# Nanobody design against an RRM domain-containing protein

The target is an RRM domain-containing protein from Agaricomycotina.

Target sequence: MSFTQPNATLYVHNLNDKVKKEELRTQLYALFTTYGRVVDIVAMKGPRMRGQAFLVFADLAGATAALRACEGIVFYDKPMVRRRLMEFR

Starting nanobody, numbered sequentially along the chain: QVQLQESGGGLVQAGGSLRLSCAASGNTSSIYAMGWYRQAPGKEREFVAGILFKYTSYADSVKGRFTISRDNAKNTVYLQMNSLKPEDTAVYYCAAADVPRGLNYWGQGTQVTVSS

Predicted starting complex, target first:
Amino acid sequence: MSFTQPNATLYVHNLNDKVKKEELRTQLYALFTTYGRVVDIVAMKGPRMRGQAFLVFADLAGATAALRACEGIVFYDKPMVRRRLMEFR
Amino acid sequence: QVQLQESGGGLVQAGGSLRLSCAASGNTSSIYAMGWYRQAPGKEREFVAGILFKYTSYADSVKGRFTISRDNAKNTVYLQMNSLKPEDTAVYYCAAADVPRGLNYWGQGTQVTVSS
């Protein structure tokens, strides 16, 4: 079971945490906007949230396309790991 | 370990209003989304409203009548329900999602009954 609107959001991790957050956001936007309209990129604060980001798409189709196309892409010398649409059970 | 506690349910006449609250406690630092579902007797649980960061979403049946909001300082989510209809009668459940596992948490539910 998933939120109707929030499940257009991808969770990505294993990002290079030596890259400044603003540069990371810019380059993540450039990469993922080819699959659909990206409305926001959010990095949560805290030590457990380093190397992680949420990619908020305008619709599910863009998020799904990005999920299928971007599995394991190398980004700043690190492969992106674990992408999923958010869901509730 | 996240615990969700709903409150604010009750009996109200059609056209009335109620405000539900859901307080999250425990290890809440990784919660990225919270929301409300409802289940009427004999029906499947259905999405009502959700909030992810600053973005909100609503089921078509409640748009314009219900408003979800969040107080991040209190880890509490609210559902303002206006212009209530008998069809809104259900148990309302709070739900939350966290990282890295994307685990879902559910409250025990609060009954909302809208009489005609």
């Amino acid at each position: 079971m998933s939120f109707t609107q929030p499940n257009a959001t991808l969770y990505v991790h294993n990002l290079n945490d030596k890259v400044k957050k603003e540069e990371l956001r810019t380059q993540l936007y450039a990469l993922f906007t080819t699959y659909g309209r990206v409305v926001d990129i959010v990095a949560m604060k805290g030590p457990r949230m380093r190397g992680q980001a949420f990619l908020v798409f305008a619709d599910l189709a863009g998020a799904t396309a990005a999920l299928r196309a971007c599995e394991g892409i190398v980004f700043y010398d690190k492969p992106m790991v674990r992408r999923r649409l958010m869901e509730f059970r | 370990q996240v615990q969700l506690q709903e409150s604010g349910g009750g009996l109200v006449q059609a056209g009335g209003s109620l405000r539900l609250s859901c307080a999250a406690s425990g290890n809440t630092s990784s919660i990225y989304a919270m929301g409300w579902y409802r289940q009427a007797p004999g029906k499947e649980r259905e999405f009502v409203a959700g909030i992810l960061f600053k973005y909100t979403s609503y089921a078509d049946s409640v748009k314009g009548r219900f408003t979800i909001s969040r107080d991040n300082a209190k880890n509490t989510v609210y559902l303002q329900m206006n212009s209530l209809k008998p069809e809104d009668t259900a148990v309302y459940y709070c739900a939350a999602a966290d990282v890295p596992r994307g685990l879902n948490y559910w409250g025990q539910g609060t009954q909302v009954t809208v009489s005609s």

All structures and outcomes here are computed predictions, and none has been tested experimentally.

## CDR1 and CDR3

Q: With the starting nanobody as the current lead, what does Y32L/G35S in CDR1 do?

A: The candidate underperforms in silico. Binder Y32 rests against target F54, while G35 has no stable partner. The mutant cannot be placed reliably on the target. Losing the aromatic ring may matter, but the two mutations cannot be separated.

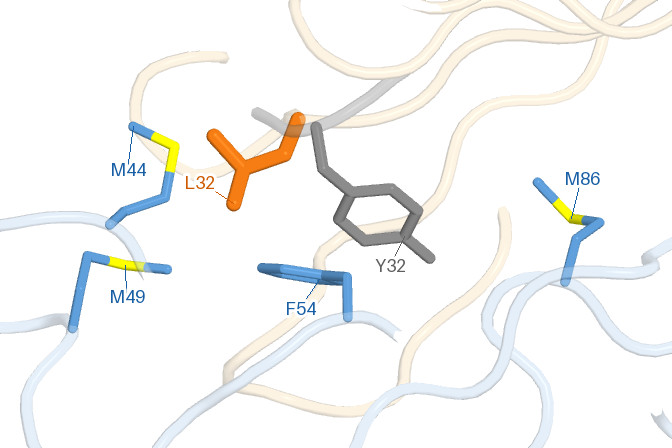
Y32L near target M44, M49, F54 and M86, with the old side chain gray, the new one orange and target residues blue. Each close-up shows one of several predicted models, with close polar atoms joined by dashes; the text follows the consensus of the predictions, so the two can differ.

Q: How does G102K in CDR3 fare?

A: It is disfavored by the calculation. Binder G102 only grazes target E87, and with lysine there the model finds no dependable arrangement. That faint contact does not explain the result. The starting design stays the current lead.

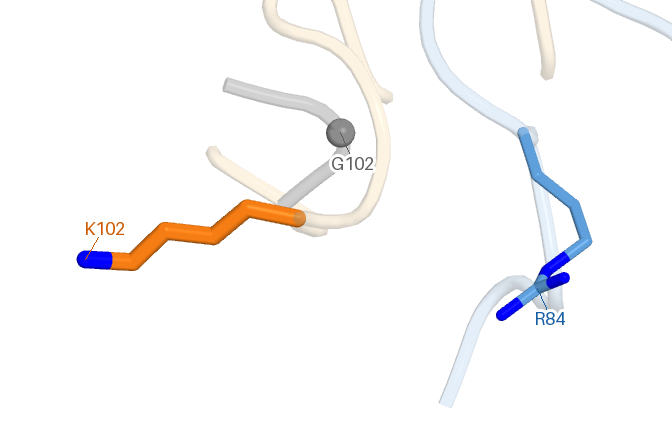
G102K near target R84.

Q: What about P100L/G102K, both in CDR3?

A: This pair is predicted to be beneficial. Binder P100 has no lasting contact, whereas L100 lies against target R48 and M49. K102 leans on target R83 despite their shared positive charge. Binder Y32 also gains a hydrogen bond to the target's M86 backbone, and binder R101 comes near the like-charged target R48.

Since G102K alone underperforms, P100L makes the difference between these two candidates. Leucine probably supplies nonpolar surface for the methionine and the arginine's carbon chain, and removing proline may let the loop adjust. Both mutations enter the current lead.

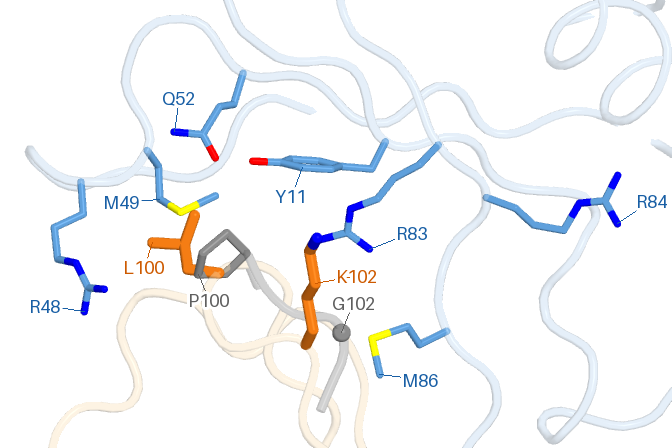
P100L/G102K with target Y11, R48, M49, R83 and M86.

## The patch around target F54

Q: What follows from F53W in CDR2 together with L100A in CDR3?

A: The candidate underperforms in silico. Binder F53 covers target V42, M44 and F54. Tryptophan keeps V42 and F54 and reaches T9 and V56, but leaves M44. The short A100 loses target M49 and only brushes R48. Binder Y55 also stops resting on target D40, and framework W106 on target R89. Either the bulkier ring or the shortened side chain could be responsible.

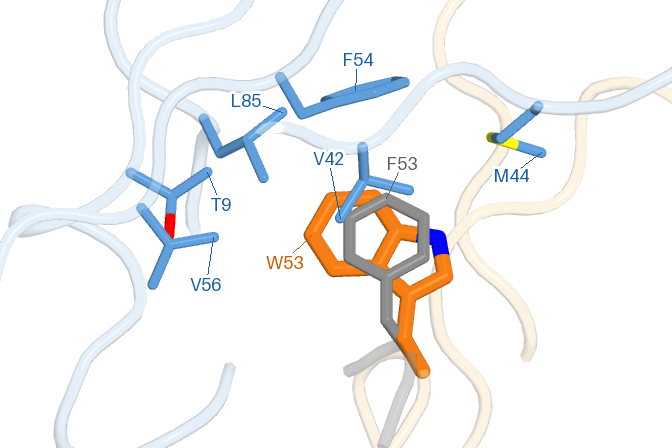
F53W with target T9, V42, M44, F54 and V56.

Q: How does Y58R/V99T, spanning CDR2 and CDR3, compare?

A: The calculation strongly disfavors it. Binder Y58 has no consistent contact, but V99 nestles among target Y11, M49 and F54 and hydrogen-bonds to R83 through its backbone. The mutant yields no trustworthy complex. Threonine has valine's shape but would bring a hydroxyl into largely nonpolar surroundings, a plausible cost, although Y58R may contribute.

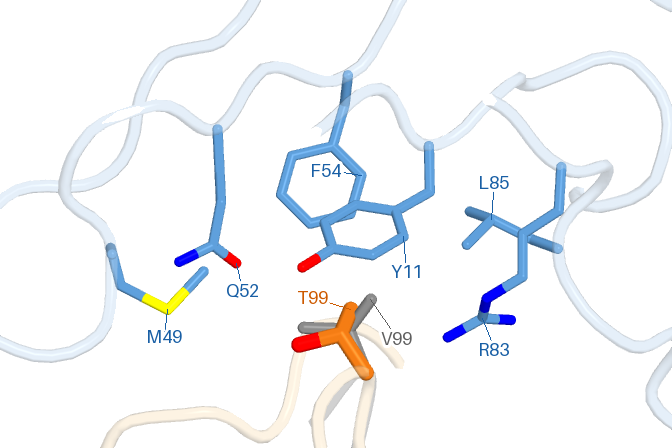
V99T with target Y11, M49, F54 and R83.

Q: What is the effect of F53Y alone?

A: It is predicted to be highly deleterious. Phenylalanine sits on target V42, M44 and F54, and with tyrosine the binder's position becomes uncertain. Only a hydroxyl is added, which suggests that this hydrophobic patch offers it too little room or no hydrogen-bond partner.

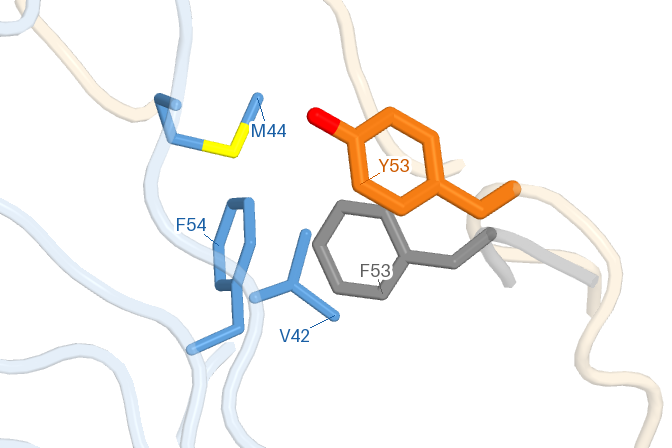
F53Y with target V42, M44 and F54.

Q: And Y32H in CDR1?

A: This candidate underperforms by a wide margin in silico. In the current lead, Y32 touches target F54 and L85 and hydrogen-bonds to the M86 backbone. No reliable complex emerges with histidine. Its shorter, more polar side chain probably cannot both cover the hydrophobic residues and reach that backbone.

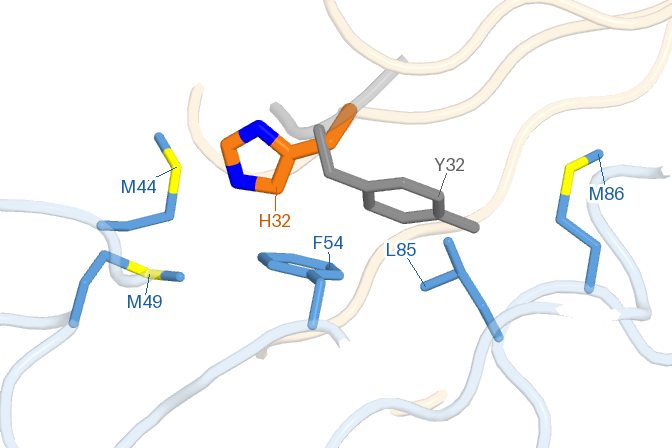
Y32H with target F54, L85 and M86.

Q: What happens with F53L/V99W?

A: The pair is heavily disfavored by the calculation, and the model cannot settle on a placement. Both binder positions normally meet target F54. Leucine removes a flat ring from the V42 and M44 side, while tryptophan may crowd the space beside Y11 and M49. Their effects cannot be told apart, and the current lead is unchanged.

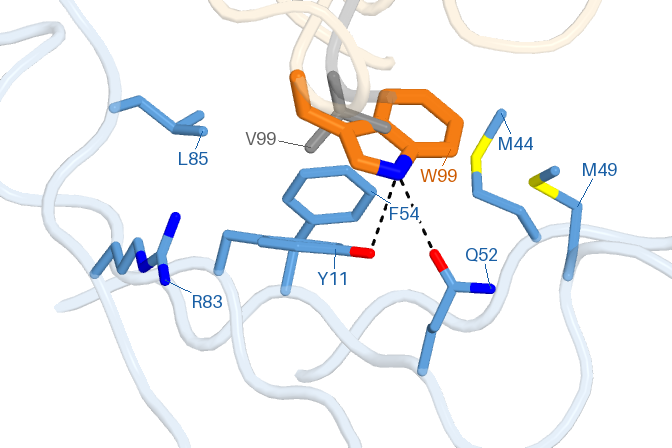
V99W with target Y11, M49, F54 and R83.

## The target's loops and the D40 strand

Q: How does S29E/G35A in CDR1 perform?

A: It outperforms the current lead in silico. Binder S29 only skims the target stretch from M44 to M49. E29 lies along G46, R48 and M49, forms a salt bridge with R48 and hydrogen-bonds to its backbone. An acidic side chain is a natural match for this basic loop. Meanwhile, alanine's methyl group turns a marginal contact at position 35 into a firm one with target F88. Either mutation may help, and both are carried forward.

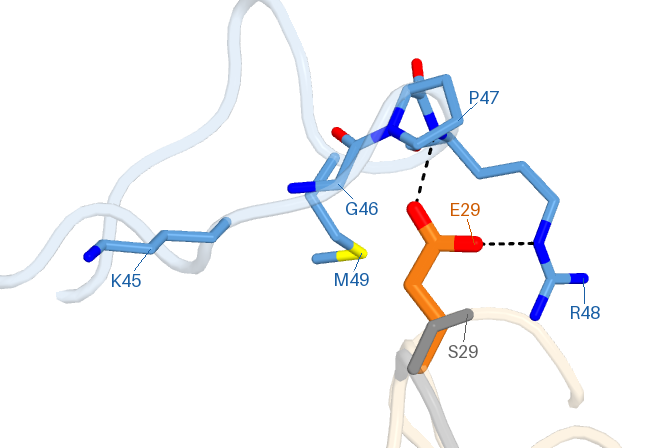
S29E with target K45, G46, P47, R48 and M49.

Q: What does Y55F in CDR2 do alongside L100I in CDR3?

A: The combination is predicted to be neutral. Binder F55 keeps tyrosine's contacts with target V39, D40 and V56 but loses the hydrogen bond to D40. I100 meets target R48 and M49 just as leucine does, and binder F53 picks up target V56. The hydrogen bond seems dispensable here, provided the ring remains. The current lead retains Y55 and L100.

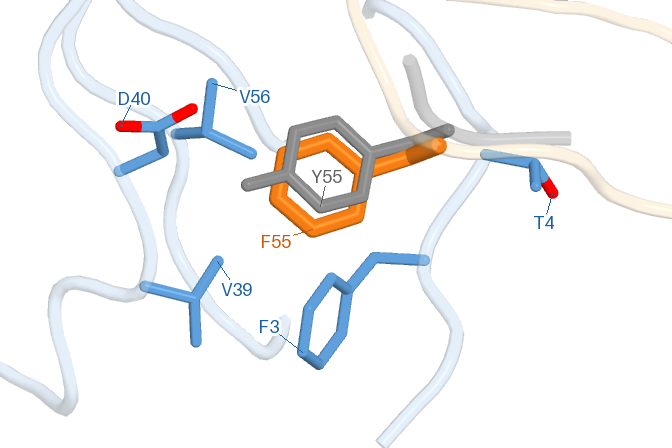
Y55F with target V39, D40 and V56.

Q: What is the result of Y32Q/L103I, in CDR1 and CDR3?

A: It falls far behind the current lead in silico, with no convincing complex. Binder L103 has only a glancing contact with target M86, whereas Y32 engages F54, L85 and the M86 backbone. Glutamine can form hydrogen bonds but lacks a ring. As with leucine and histidine, the result fits a need for tyrosine's size and reach, though L103I could also matter.

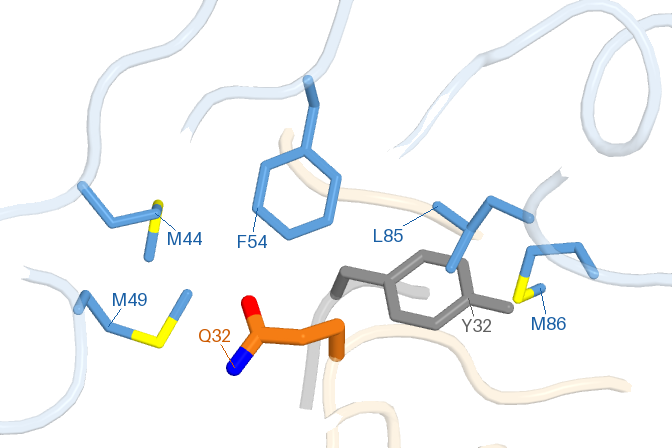
Y32Q with target F54, L85 and M86.

Q: Where does N104M in CDR3 leave the design?

A: It is favored by the calculation. Binder N104 touches target F88 and hydrogen-bonds to the E87 backbone. Methionine gives up that bond but stays on F88, and its flexible, nonpolar chain probably suits the ring better. Framework Y37 now contacts target R89 and hydrogen-bonds to its backbone. Binder V99 gains contact with target M49, while binder A95 leaves F88. This candidate becomes the current lead.

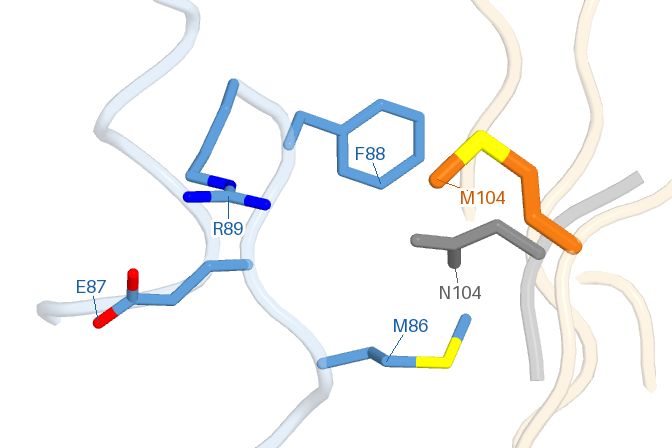
N104M with target M86, E87, F88 and R89.

Q: How does I31F/Y55I, across CDR1 and CDR2, turn out?

A: A large deleterious effect is predicted. Binder position 31 hardly reaches target M44 with either side chain. I55 loses target V39 and D40, including the hydrogen bond, and just grazes V56. Because phenylalanine is tolerated at 55, the missing ring is a likelier cause than the missing hydroxyl, although I31F is not tested alone.

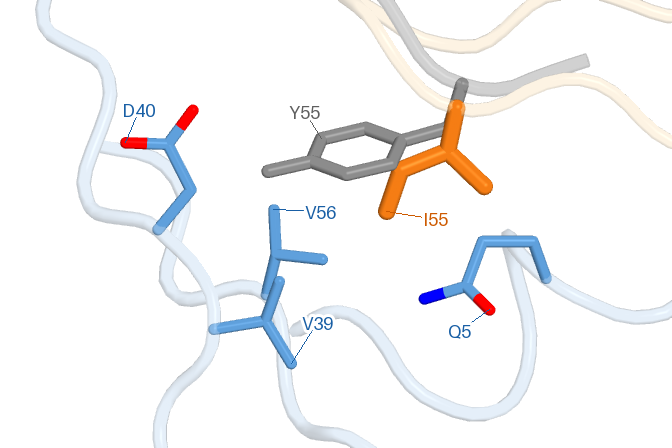
Y55I with target V39, D40 and V56.

Q: What if E29S/L100P restores two starting residues?

A: The calculation disfavors this sharply. Binder E29 lines target G46 through M49 and hydrogen-bonds to the R48 backbone, while L100 also meets R48 and M49. With both reverted, the binder has no well-defined position. Together, the two side chains appear important for holding this loop.

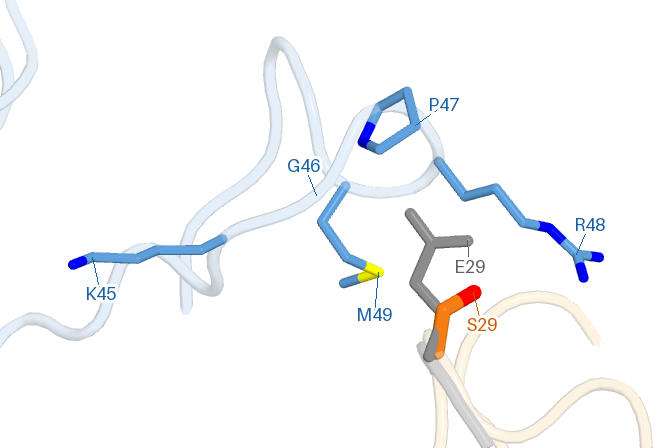
E29S with target G46, P47, R48 and M49.

Q: What comes of L100P/M104D in CDR3?

A: The candidate greatly underperforms in silico. Binder position 100 loses target R48 and M49, position 104 loses F88, and neither finds a stable replacement. The unchanged E29 also lets go of target G46 and R48. Proline may constrain CDR3, and charged aspartate is a poor partner for a phenyl ring, but their shares are unknown. The current lead stands.

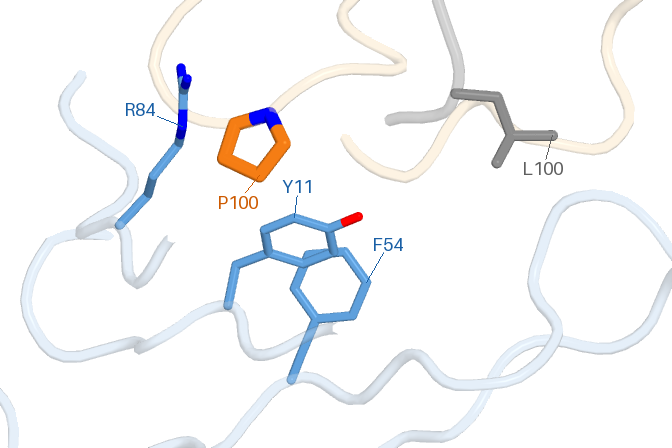
L100P near target Y11, F54 and R84, with the old binder laid onto the new pose.

## CDR2 and the target's N-terminus

Q: What does S57T/Y58T do?

A: It makes essentially no difference in the calculation. Binder T57 touches target F3 as serine does, and position 58 loses only a faint contact with target M1. These positions appear tolerant of threonine, but neither mutation is kept.

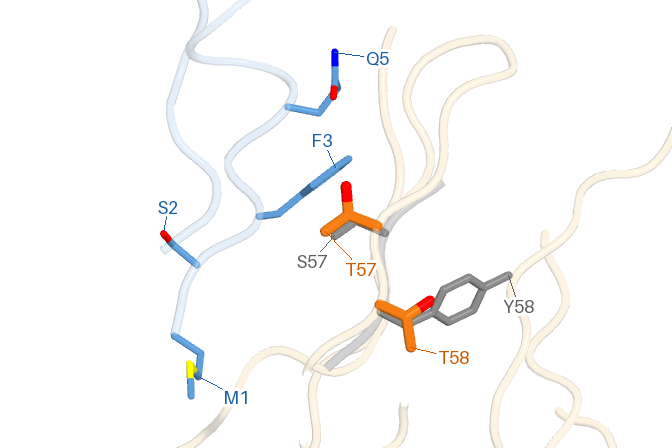
S57T/Y58T with target M1, S2, F3 and Q5.

Q: How does L52V/F53L compare with the current lead?

A: It is predicted to be deleterious. Binder L52 rests on Q5 and P6 in a target helix, while the shorter valine meets F3 instead. L53 keeps target V42 and F54 but loses M44. Binder K54 gains a salt bridge with target D40, and binder Y55 loses target V39. The smaller side chains probably fill this surface less well, and the new salt bridge does not appear to compensate.

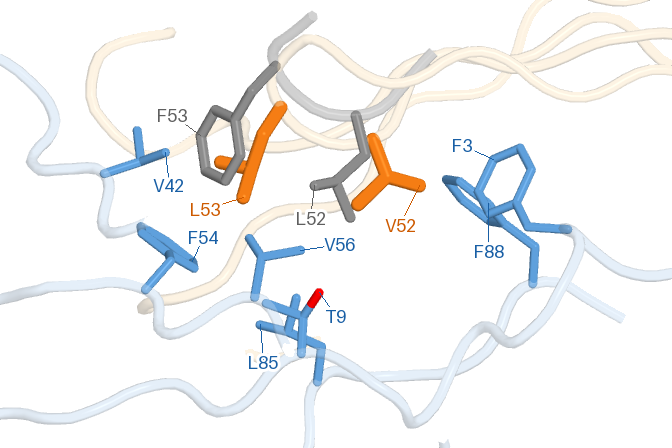
L52V/F53L with target F3, V42, F54 and V56.

## What the target wants from a binder

The best design overall carries S29E/G35A/P100L/G102K/N104M. It far outperforms the starting nanobody in silico, and its interface is predicted with confidence.

Final sequence: QVQLQESGGGLVQAGGSLRLSCAASGNTESIYAMAWYRQAPGKEREFVAGILFKYTSYADSVKGRFTISRDNAKNTVYLQMNSLKPEDTAVYYCAAADVLRKLMYWGQGTQVTVSS

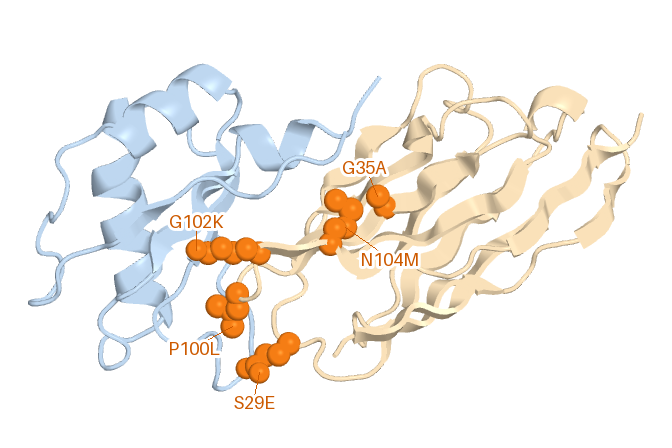
The final complex, with the target pale blue, the binder pale orange and side chains that differ from the start shown as orange spheres.

The predictions favor a hydrophobic center around target F54, covered by binder Y32, F53 and V99. Single mutations support tyrosine at 32, which also reaches the target's M86 backbone, and phenylalanine at 53. Evidence for a compact, nonpolar valine at 99 comes only from paired mutations. Binder position 55 appears to need an aromatic ring over target V39, D40 and V56, with the hydroxyl optional.

At the target's R48 and M49 loop, the favored combination is an acidic residue at binder position 29 and leucine or isoleucine at 100. Target F88 is best served by nonpolar partners, notably binder M104, with A35 nearby. Binder K102 is carried along without evidence of a benefit of its own.

The calculations argue against replacing Y32 or F53, removing the ring at 55, and making position 99 polar or bulky. They also disfavor candidates with alanine or proline at 100, or aspartate at 104.